Fitting a nanobody to a Pseudomonas short-chain dehydrogenase

The nanobody covers two helical stretches of its target, a Pseudomonas short-chain dehydrogenase, and the loop between them. This surface mixes leucines, alanines and a methionine with polar and charged side chains. All structures and outcomes here are computed predictions, and none comes from an assay.

Target sequence: MSSHISMTHNEHSIPVLLVSSEAPLDVLHSSAASRFLAVTQMMESLASLDISSAKGADVQQLAHAAAMLLRDGCDVMDVLGRQIRLRV

Starting nanobody: QVQLVESGGGLVQAGGSLRLSCAASGFTFPIIVMAWFRRAPGKEREFVAAIVDLFDITFYTDSVKGRFTISRDHAKNTVSLQMNSLRPEDTAVYYCATHGSAYSPPYWGQGTRVTVSA

The two are predicted to dock like this:
Amino acid sequence: MSSHISMTHNEHSIPVLLVSSEAPLDVLHSSAASRFLAVTQMMESLASLDISSAKGADVQQLAHAAAMLLRDGCDVMDVLGRQIRLRV
Amino acid sequence: QVQLVESGGGLVQAGGSLRLSCAASGFTFPIIVMAWFRRAPGKEREFVAAIVDLFDITFYTDSVKGRFTISRDHAKNTVSLQMNSLRPEDTAVYYCATHGSAYSPPYWGQGTRVTVSA
Repeated sequence: MSSHISMTHNEHSIPVLLVSSEAPLDVLHSSAASRFLAVTQMMESLASLDISSAKGADVQQLAHAAAMLLRDGCDVMDVLGRQIRLRV
Repeated sequence: QVQLVESGGGLVQAGGSLRLSCAASGFTFPIIVMAWFRRAPGKEREFVAAIVDLFDITFYTDSVKGRFTISRDHAKNTVSLQMNSLRPEDTAVYYCATHGSAYSPPYWGQGTRVTVSA
């Protein structure tokens, strides 16, 4: 079992970004949860303010930032799920 | 007590510059988005600019893009609006705004007046 698992967003399939598979389960959980919370707060904050006149390129940058955080959170959640099954 | 306090308004000639500031205090939750809105005489309040903390992503209404710059100073817990190349149509009361906690309505400052003379 590798002690580190590659994340999805490594450029050219080079494993620069890794998740420690040996991290405590609660640390894996909190690391994923914090990324989801950040995106949740960002989206809810923007929804509460009327920025409807803002235009396209700014929205795409926001979408890209959210996608990066969500993918990282999902990758960490996948590691957490594997480790829960292995540590039974 | 939650407060947003704007400053930096005044009278300026067309083509001139002003820098507005907004200080946030009393918030018990992380502030993610801060924004500037404005209300011209006889008009509804309209969006001007916003900044999202996590990546300093900025949004602008088309009429100010390239002339106004929003920025945040985390050490001072302030947001600023640098307004360059001002035009008479920029004359308005400028309001600082931020989101509330999840599902709360936004918080607003009292506003600072900007007058741009021809």

Numbering runs sequentially along each chain, not by an antibody scheme. At the start, the binder's CDR1 loop lies against target Met42, Ser45, Leu46 and Leu49, CDR2 spans both helices, CDR3 meets target Glu44 and Ser45, and the framework covers the connecting loop. Each round edits the running best, initially this nanobody.

Is binder Phe59 to Arg a favourable edit? No, it is predicted to be unfavourable. The CDR2 phenylalanine rests against target Ala54, Asp58, Val59 and Leu62, while the arginine variant cannot be placed reliably. Despite the nearby aspartate, a charge probably suits this largely nonpolar patch poorly.

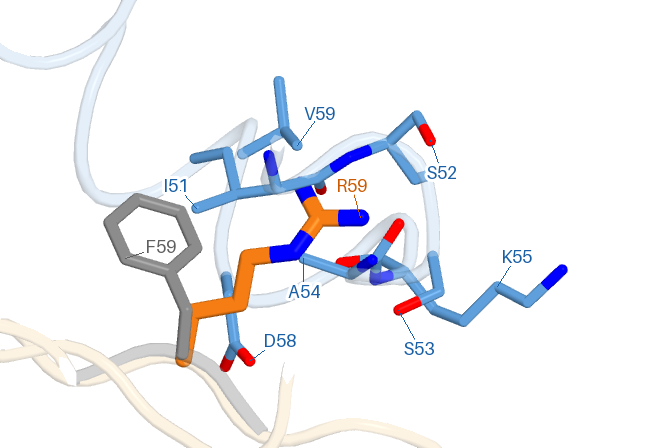
Binder Phe59 to Arg, overlaid on the earlier pose, with the old side chain gray, the new one orange and target residues, including Ala54, Asp58 and Val59, blue. The close-ups each come from a single predicted structure, whose polar contacts are dashed; the text follows the consensus of the predictions, so the two can differ.

Does binding get better or worse with binder Ile32 to Thr and Thr98 to Arg? Worse, by prediction. Ile32 in CDR1 contacts target Met42, and Thr98 in CDR3 grazes target Leu49. The variant's position is uncertain. Losing nonpolar surface beside methionine or adding charge beside leucine could each be responsible.

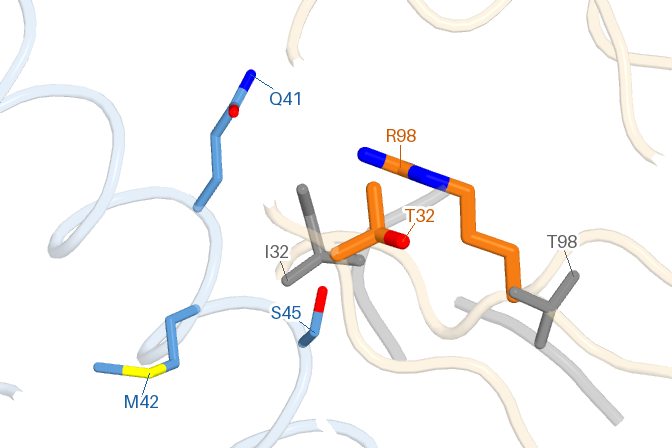
Binder Ile32 to Thr and Thr98 to Arg, with target Gln41, Met42 and Ser45.

Would binder Val52 to Trp and Phe55 to His help or hurt? They are expected to hurt. In CDR2, Val52 meets target Met42 and Leu46, and Phe55 covers target Ala65 and Leu69. No dependable arrangement emerges afterwards. Tryptophan may crowd the first patch, or the more polar histidine may suit the second less well.

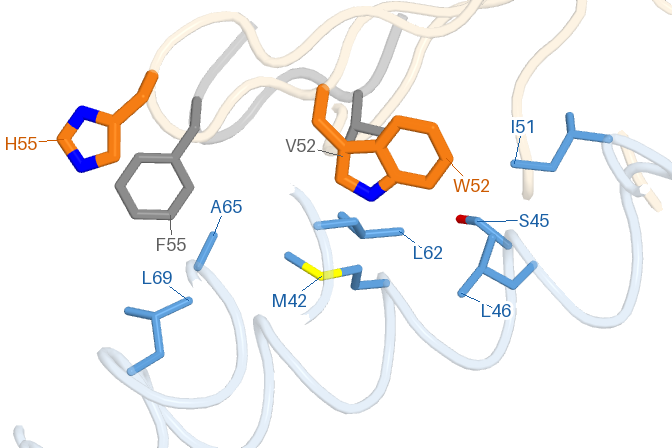
Binder Val52 to Trp and Phe55 to His, with target Met42, Leu46, Ala65 and Leu69.

Would a binder with His99 to Ala and Ser101 to Pro bind better or worse than the running best? Better, as modelled, and both CDR3 edits carry forward. His99 hydrogen-bonds to target Ser45; Ala99 bonds to it through the backbone and also contacts target Leu49. Ser101 has no steady partner, while Pro101 brushes target Glu44.

Elsewhere, binder Phe37 gains target Leu49, binder Leu54 gains target Leu69, and the backbone of binder Ala102 bonds to target Glu44. Alanine may let the loop settle closer and proline may stiffen it, but their contributions cannot be separated.

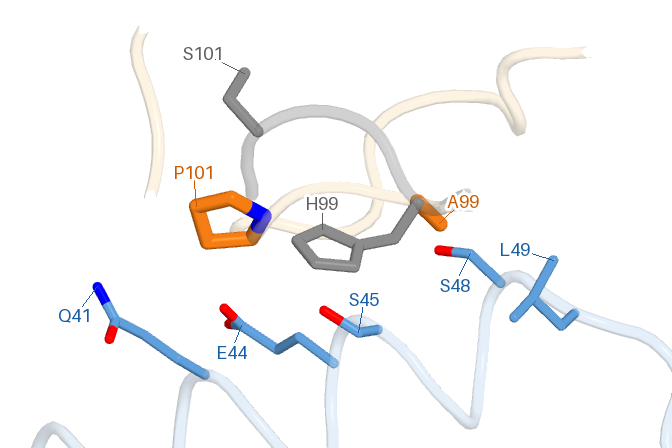
Binder His99 to Ala and Ser101 to Pro, with target Glu44, Ser45 and Leu49.

With Val33 to Tyr and Gly100 to Asn, does the binder hold on as well as before? No, its predicted hold is far weaker. Val33 in CDR1 nestles against target Ser45, Leu46 and Leu49, while Gly100 in CDR3 skims target Glu44 and Ser45. The variant has no clear placement. The ring may be too large, or the loop may miss glycine's flexibility.

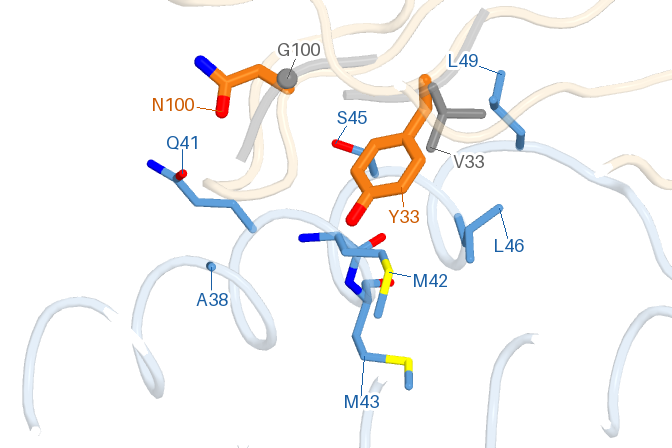
Binder Val33 to Tyr and Gly100 to Asn, overlaid on the earlier pose, with target Ser45, Leu46 and Leu49.

Could you say whether binder Leu54 to Ile with Phe59 to Tyr is favourable? It is computed to be strongly unfavourable, with no trustworthy bound structure. Leu54 in CDR2 touches target Met42 and Leu69, and Phe59 now sits among target Ile51, Ala54, Asp58, Val59 and Leu62. Burying tyrosine's hydroxyl may be costly, though isoleucine's different branching could also matter.

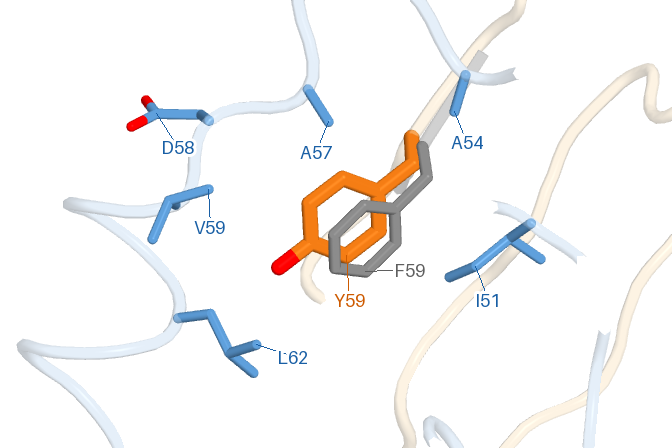
Binder Phe59 to Tyr, with target Ile51, Ala54, Asp58, Val59 and Leu62.

Does binding improve or worsen with binder Tyr103 to Ser? Most likely neither, by prediction, so the running best stays. The CDR3 tyrosine lies against target Glu44 and Ala47, whereas serine only grazes target Glu44 and Ser48. The ring's packing apparently contributes little.

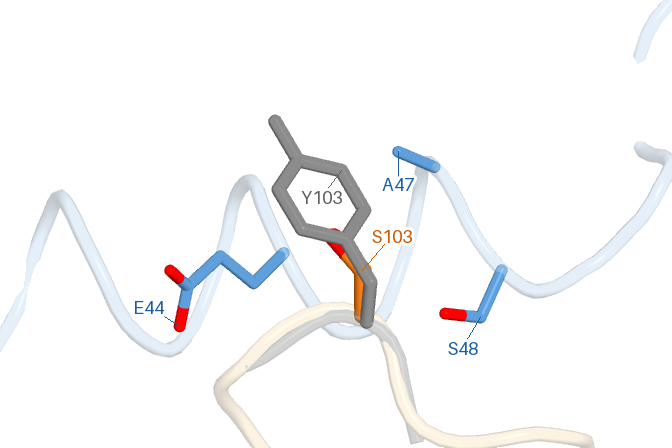
Binder Tyr103 to Ser, with target Glu44, Ala47 and Ser48.

Would binder Thr58 to Arg and Tyr103 to Glu help or hurt? Neither, really, in the model, and they are not kept. Binder position 58 in CDR2 makes only glancing contact with target Asp58 before and after, so the added charge yields no salt bridge. Glu103 gives up tyrosine's contacts, again suggesting they are dispensable. Binder Leu54 meanwhile trades target Leu69 for Ala38.

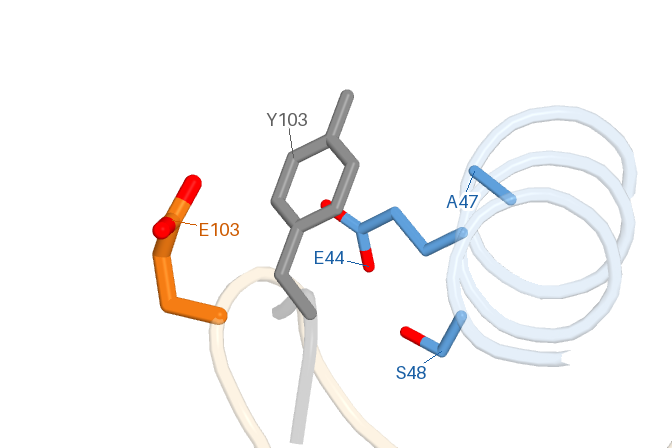
Binder Tyr103 to Glu, with target Glu44, Ala47 and Ser48.

Would a binder with Leu54 to Tyr do better or worse than the running best? Predicted binding is about the same, so leucine stays. Tyrosine keeps target Met42, exchanges Leu69 for Ala38 and hydrogen-bonds to Gln41. Binder Ile32 also gains target Gln41, but binder Phe37 loses target Leu49. The gains and losses may cancel.

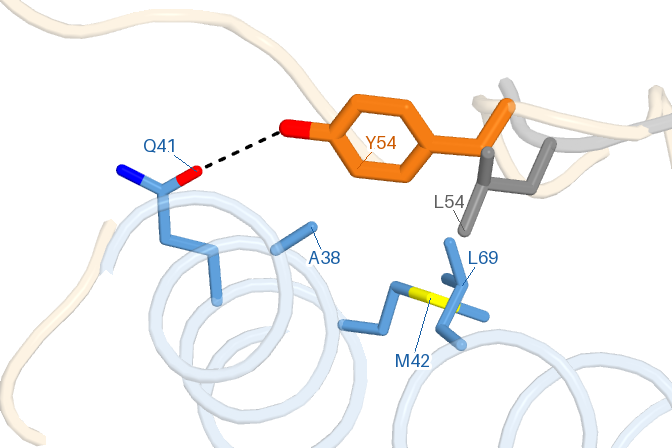
Binder Leu54 to Tyr, with target Ala38, Gln41, Met42 and Leu69.

Does the binder hold on as well with Phe59 to Leu? Yes, and far better, the prediction says, making this the running best. Leucine keeps target Ala54, Asp58 and Val59 without the ring's contacts to Ile51 and Leu62. Binder Val52 shifts from target Leu46 to Leu62, and binder Thr61 gains a hydrogen bond to the backbone of target Ser53. A smaller, still nonpolar side chain plausibly lets its neighbours seat better.

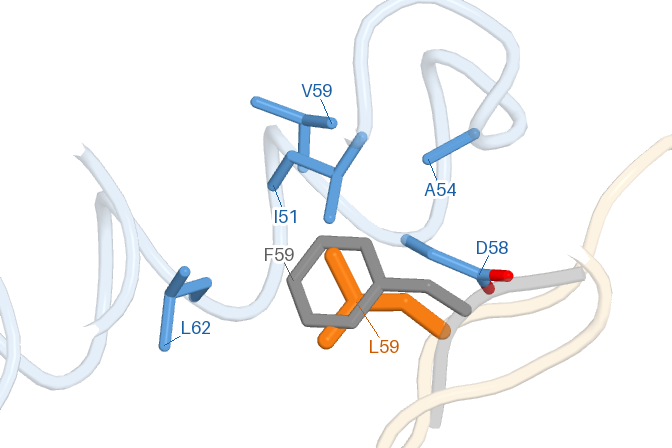
Binder Phe59 to Leu, with target Ile51, Ala54, Asp58, Val59 and Leu62.

Are binder Gly100 to Val and Ser104 to Arg favourable together? Yes, predicted binding improves, and both CDR3 edits carry forward. Where glycine only skims the helix, Val100 makes a backbone hydrogen bond to target Ser45, replacing the one from binder Ala99. Arg104 loses serine's backbone bond to target Ser48 and merely brushes it.

Binder Ile32 gains target Ser45 and binder Pro101 gains target Gln41, while binder Val52 loses target Met42. The benefit may come from a reshaped loop, and neither edit can be credited alone.

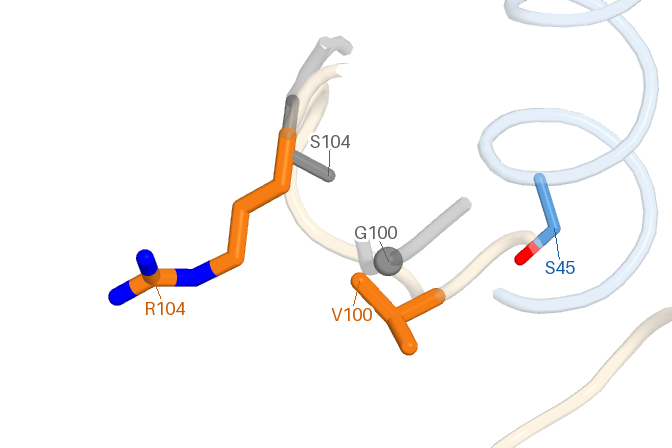
Binder Gly100 to Val and Ser104 to Arg, with target Ser45.

Can you tell me whether binding gets better or worse with binder Pro30 to Leu and Leu59 to Trp? Far worse, as computed, with no reliable fit. Pro30 in CDR1 hardly reaches target Gln41, whereas Leu59 now contacts target Ala54, Asp58, Val59 and Leu62. Tryptophan overfilling that space is a plausible cause, though the edits are not separated.

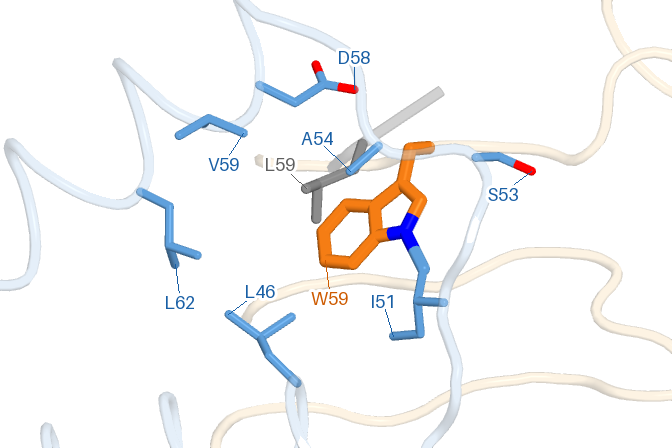
Binder Leu59 to Trp, with target Ala54, Asp58, Val59 and Leu62.

Would binder Leu54 to Ile and Leu59 to Trp help or hurt? They are predicted to hurt badly. Leu54 bridges target Met42 and Leu69, Leu59 sits by target Val59 and Leu62, and the variant's contacts cannot be established. A second large drop with tryptophan points toward crowding, but Ile54 has also appeared in two such drops.

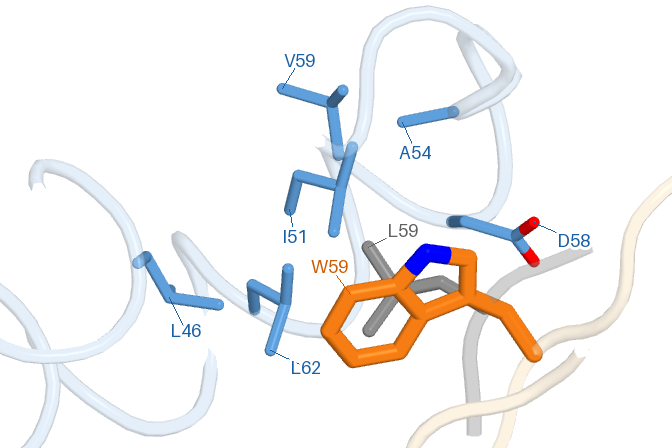
Binder Leu59 to Trp, with target Leu46, Ile51, Val59 and Leu62.

Would a binder with Pro30 to His and Ile57 to Val bind better or worse than the running best? Worse, in the model. His30 loses proline's faint contact with target Gln41. In CDR2, the shorter Val57 keeps target Leu62 but loses Gln61. Binder Val52 regains target Met42, yet binder Val33 loses target Leu49 and binder Val100 loses its bond to target Ser45. Either edit might unsettle the fit.

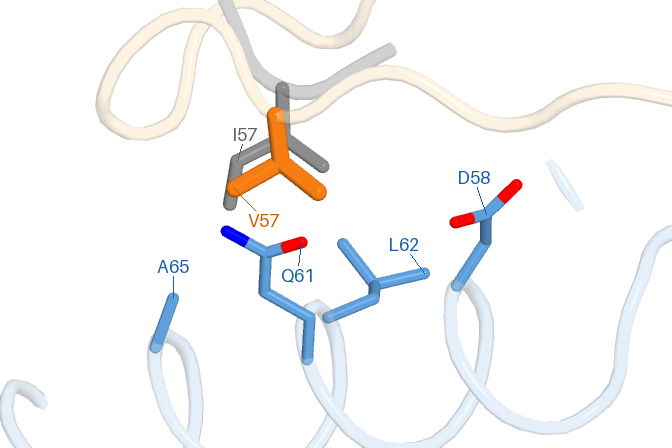
Binder Ile57 to Val, with target Gln61 and Leu62.

Does the binder still hold on with Ala102 to Leu? Yes, about as well by prediction, and alanine stays. Both residues hydrogen-bond to target Glu44 through the CDR3 backbone, which probably explains why the side chain matters little. Binder Phe55 picks up target Leu69 without evident benefit.

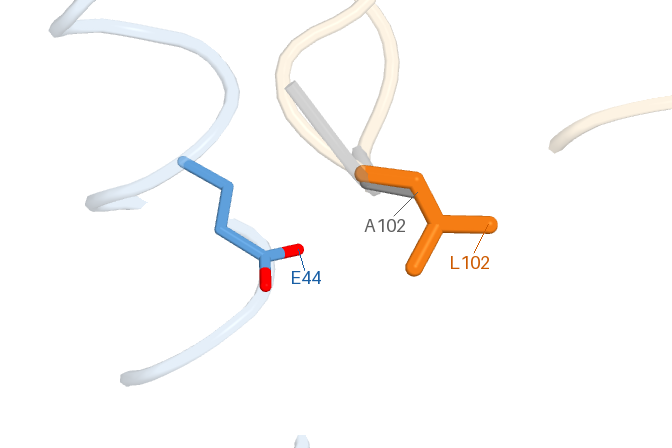
Binder Ala102 to Leu, with target Glu44.

Is binder Ala102 to Lys a favourable edit? It is predicted to be neutral and is not kept. The backbone bond to target Glu44 persists, but lysine forms no salt bridge with it, and binder Asp62 stops packing against target Lys55. Again, the backbone seems to do the work here.

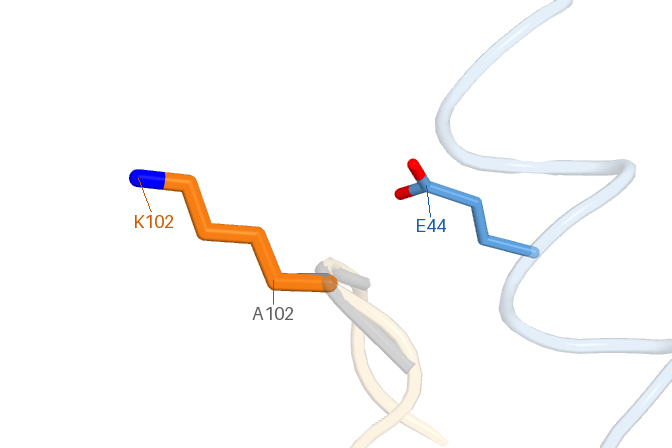
Binder Ala102 to Lys, with target Glu44.

Does binding get better or worse with binder Ala99 to Leu and Ala102 to Tyr? It is expected to get far worse, and the variant finds no convincing position. Ala99 fits against target Ser45 and Leu49, while Ala102 bonds to target Glu44. Since position 102 tolerates leucine and lysine, crowding at 99 is the likelier explanation, although tyrosine is untested alone.

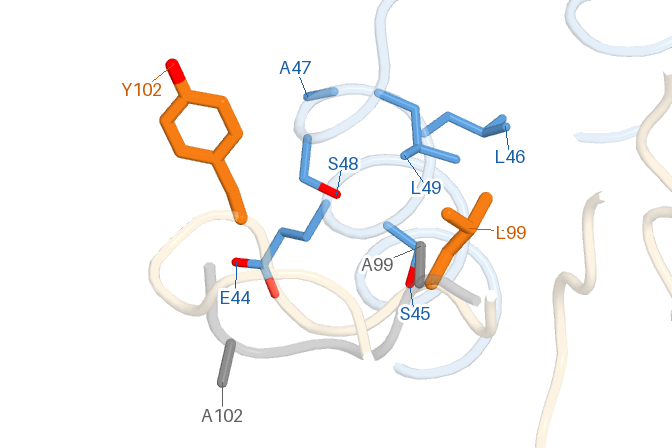
Binder Ala99 to Leu and Ala102 to Tyr, with target Glu44, Ser45 and Leu49.

Would binder Leu59 to Tyr and Arg104 to Ser help or hurt? They hurt modelled binding greatly, leaving the complex uncertain. Arg104 only grazes target Ser48, and serine occupies that position in earlier running bests. Suspicion therefore falls mainly on tyrosine, which adds bulk and a hydroxyl where leucine meets target Ala54, Val59 and Leu62.

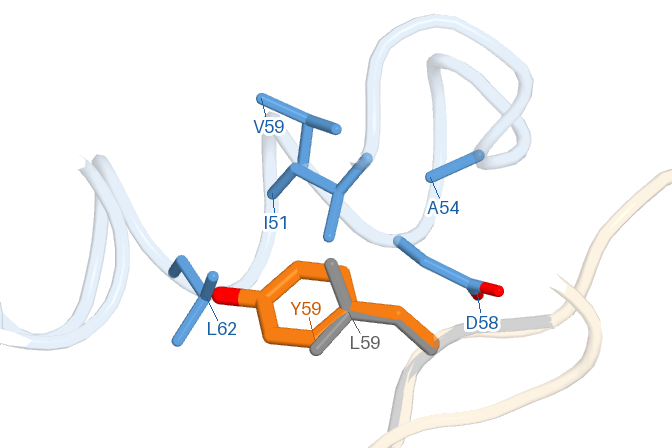
Binder Leu59 to Tyr, overlaid on the earlier pose, with target Ala54, Val59 and Leu62.

Would a binder with Pro30 to Trp bind better or worse than the running best? Worse, by prediction. Tryptophan lies against target Ala38 and Gln41, where proline scarcely reaches Gln41. However, binder Ile32 loses target Ser45, binder Val33 loses target Leu49, and binder Val100 loses its backbone bond, although binder Val52 regains target Met42. The ring seems to gain its contacts at the expense of more central ones.

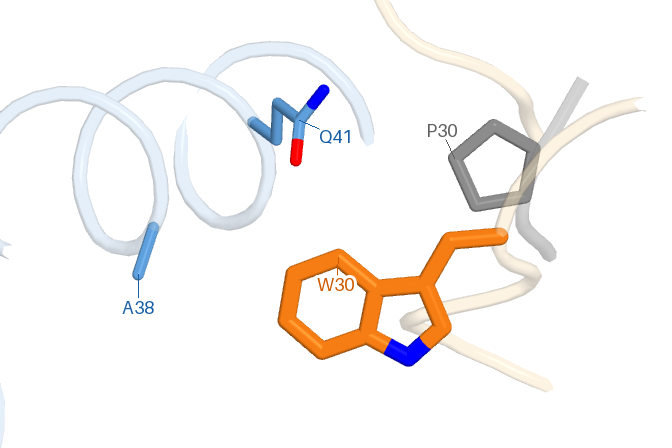
Binder Pro30 to Trp, with target Ala38 and Gln41.

The best design overall carries His99 to Ala, Ser101 to Pro, Phe59 to Leu, Gly100 to Val and Ser104 to Arg. It is predicted to bind far better than the starting nanobody, with a confidently modelled interface.

Final sequence: QVQLVESGGGLVQAGGSLRLSCAASGFTFPIIVMAWFRRAPGKEREFVAAIVDLFDITLYTDSVKGRFTISRDHAKNTVSLQMNSLRPEDTAVYYCATAVPAYRPPYWGQGTRVTVSA

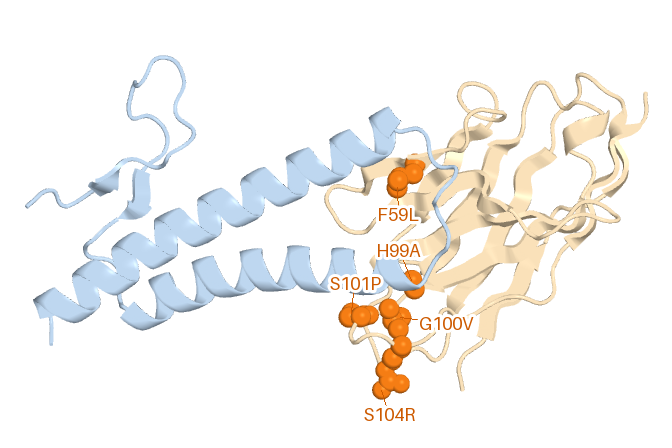
The whole final complex, with the target pale blue, the binder pale orange and side chains that differ from the start as orange spheres.

What, then, does this target want from a binder? The predictions favour nonpolar side chains of the right size against its helices. The clearest case is leucine at binder position 59, facing target Ala54, Asp58, Val59 and Leu62. Phenylalanine does much less well there, and every variant bringing arginine, tyrosine or tryptophan to that position falls behind. Binder Ile32 and Val33 cover the stretch from target Gln41 to Leu49, while binder Val52, Leu54, Phe55 and Ile57 extend the packing over target Met42, Leu62, Ala65 and Leu69.

In CDR3, the predictions favour a small Ala99 against target Ser45 and Leu49, followed by Val100 and Pro101, in a loop whose backbone bonds to target Ser45 and Glu44. Binder positions 102 and 103 tolerate varied side chains. The framework contacts are never edited, so their worth is untested: binder Phe37 and Phe47 cover the target's loop, binder Thr61 bonds to target Ser53, and binder Asp62 and Lys65 form salt bridges with target Lys55 and Asp58 respectively.

The predictions argue against tryptophan at binder position 30 and, less certainly because the edits come in pairs, against extra bulk at 33, 52 and 99. They favour a close fit across the existing interface over larger side chains that reach for new contacts.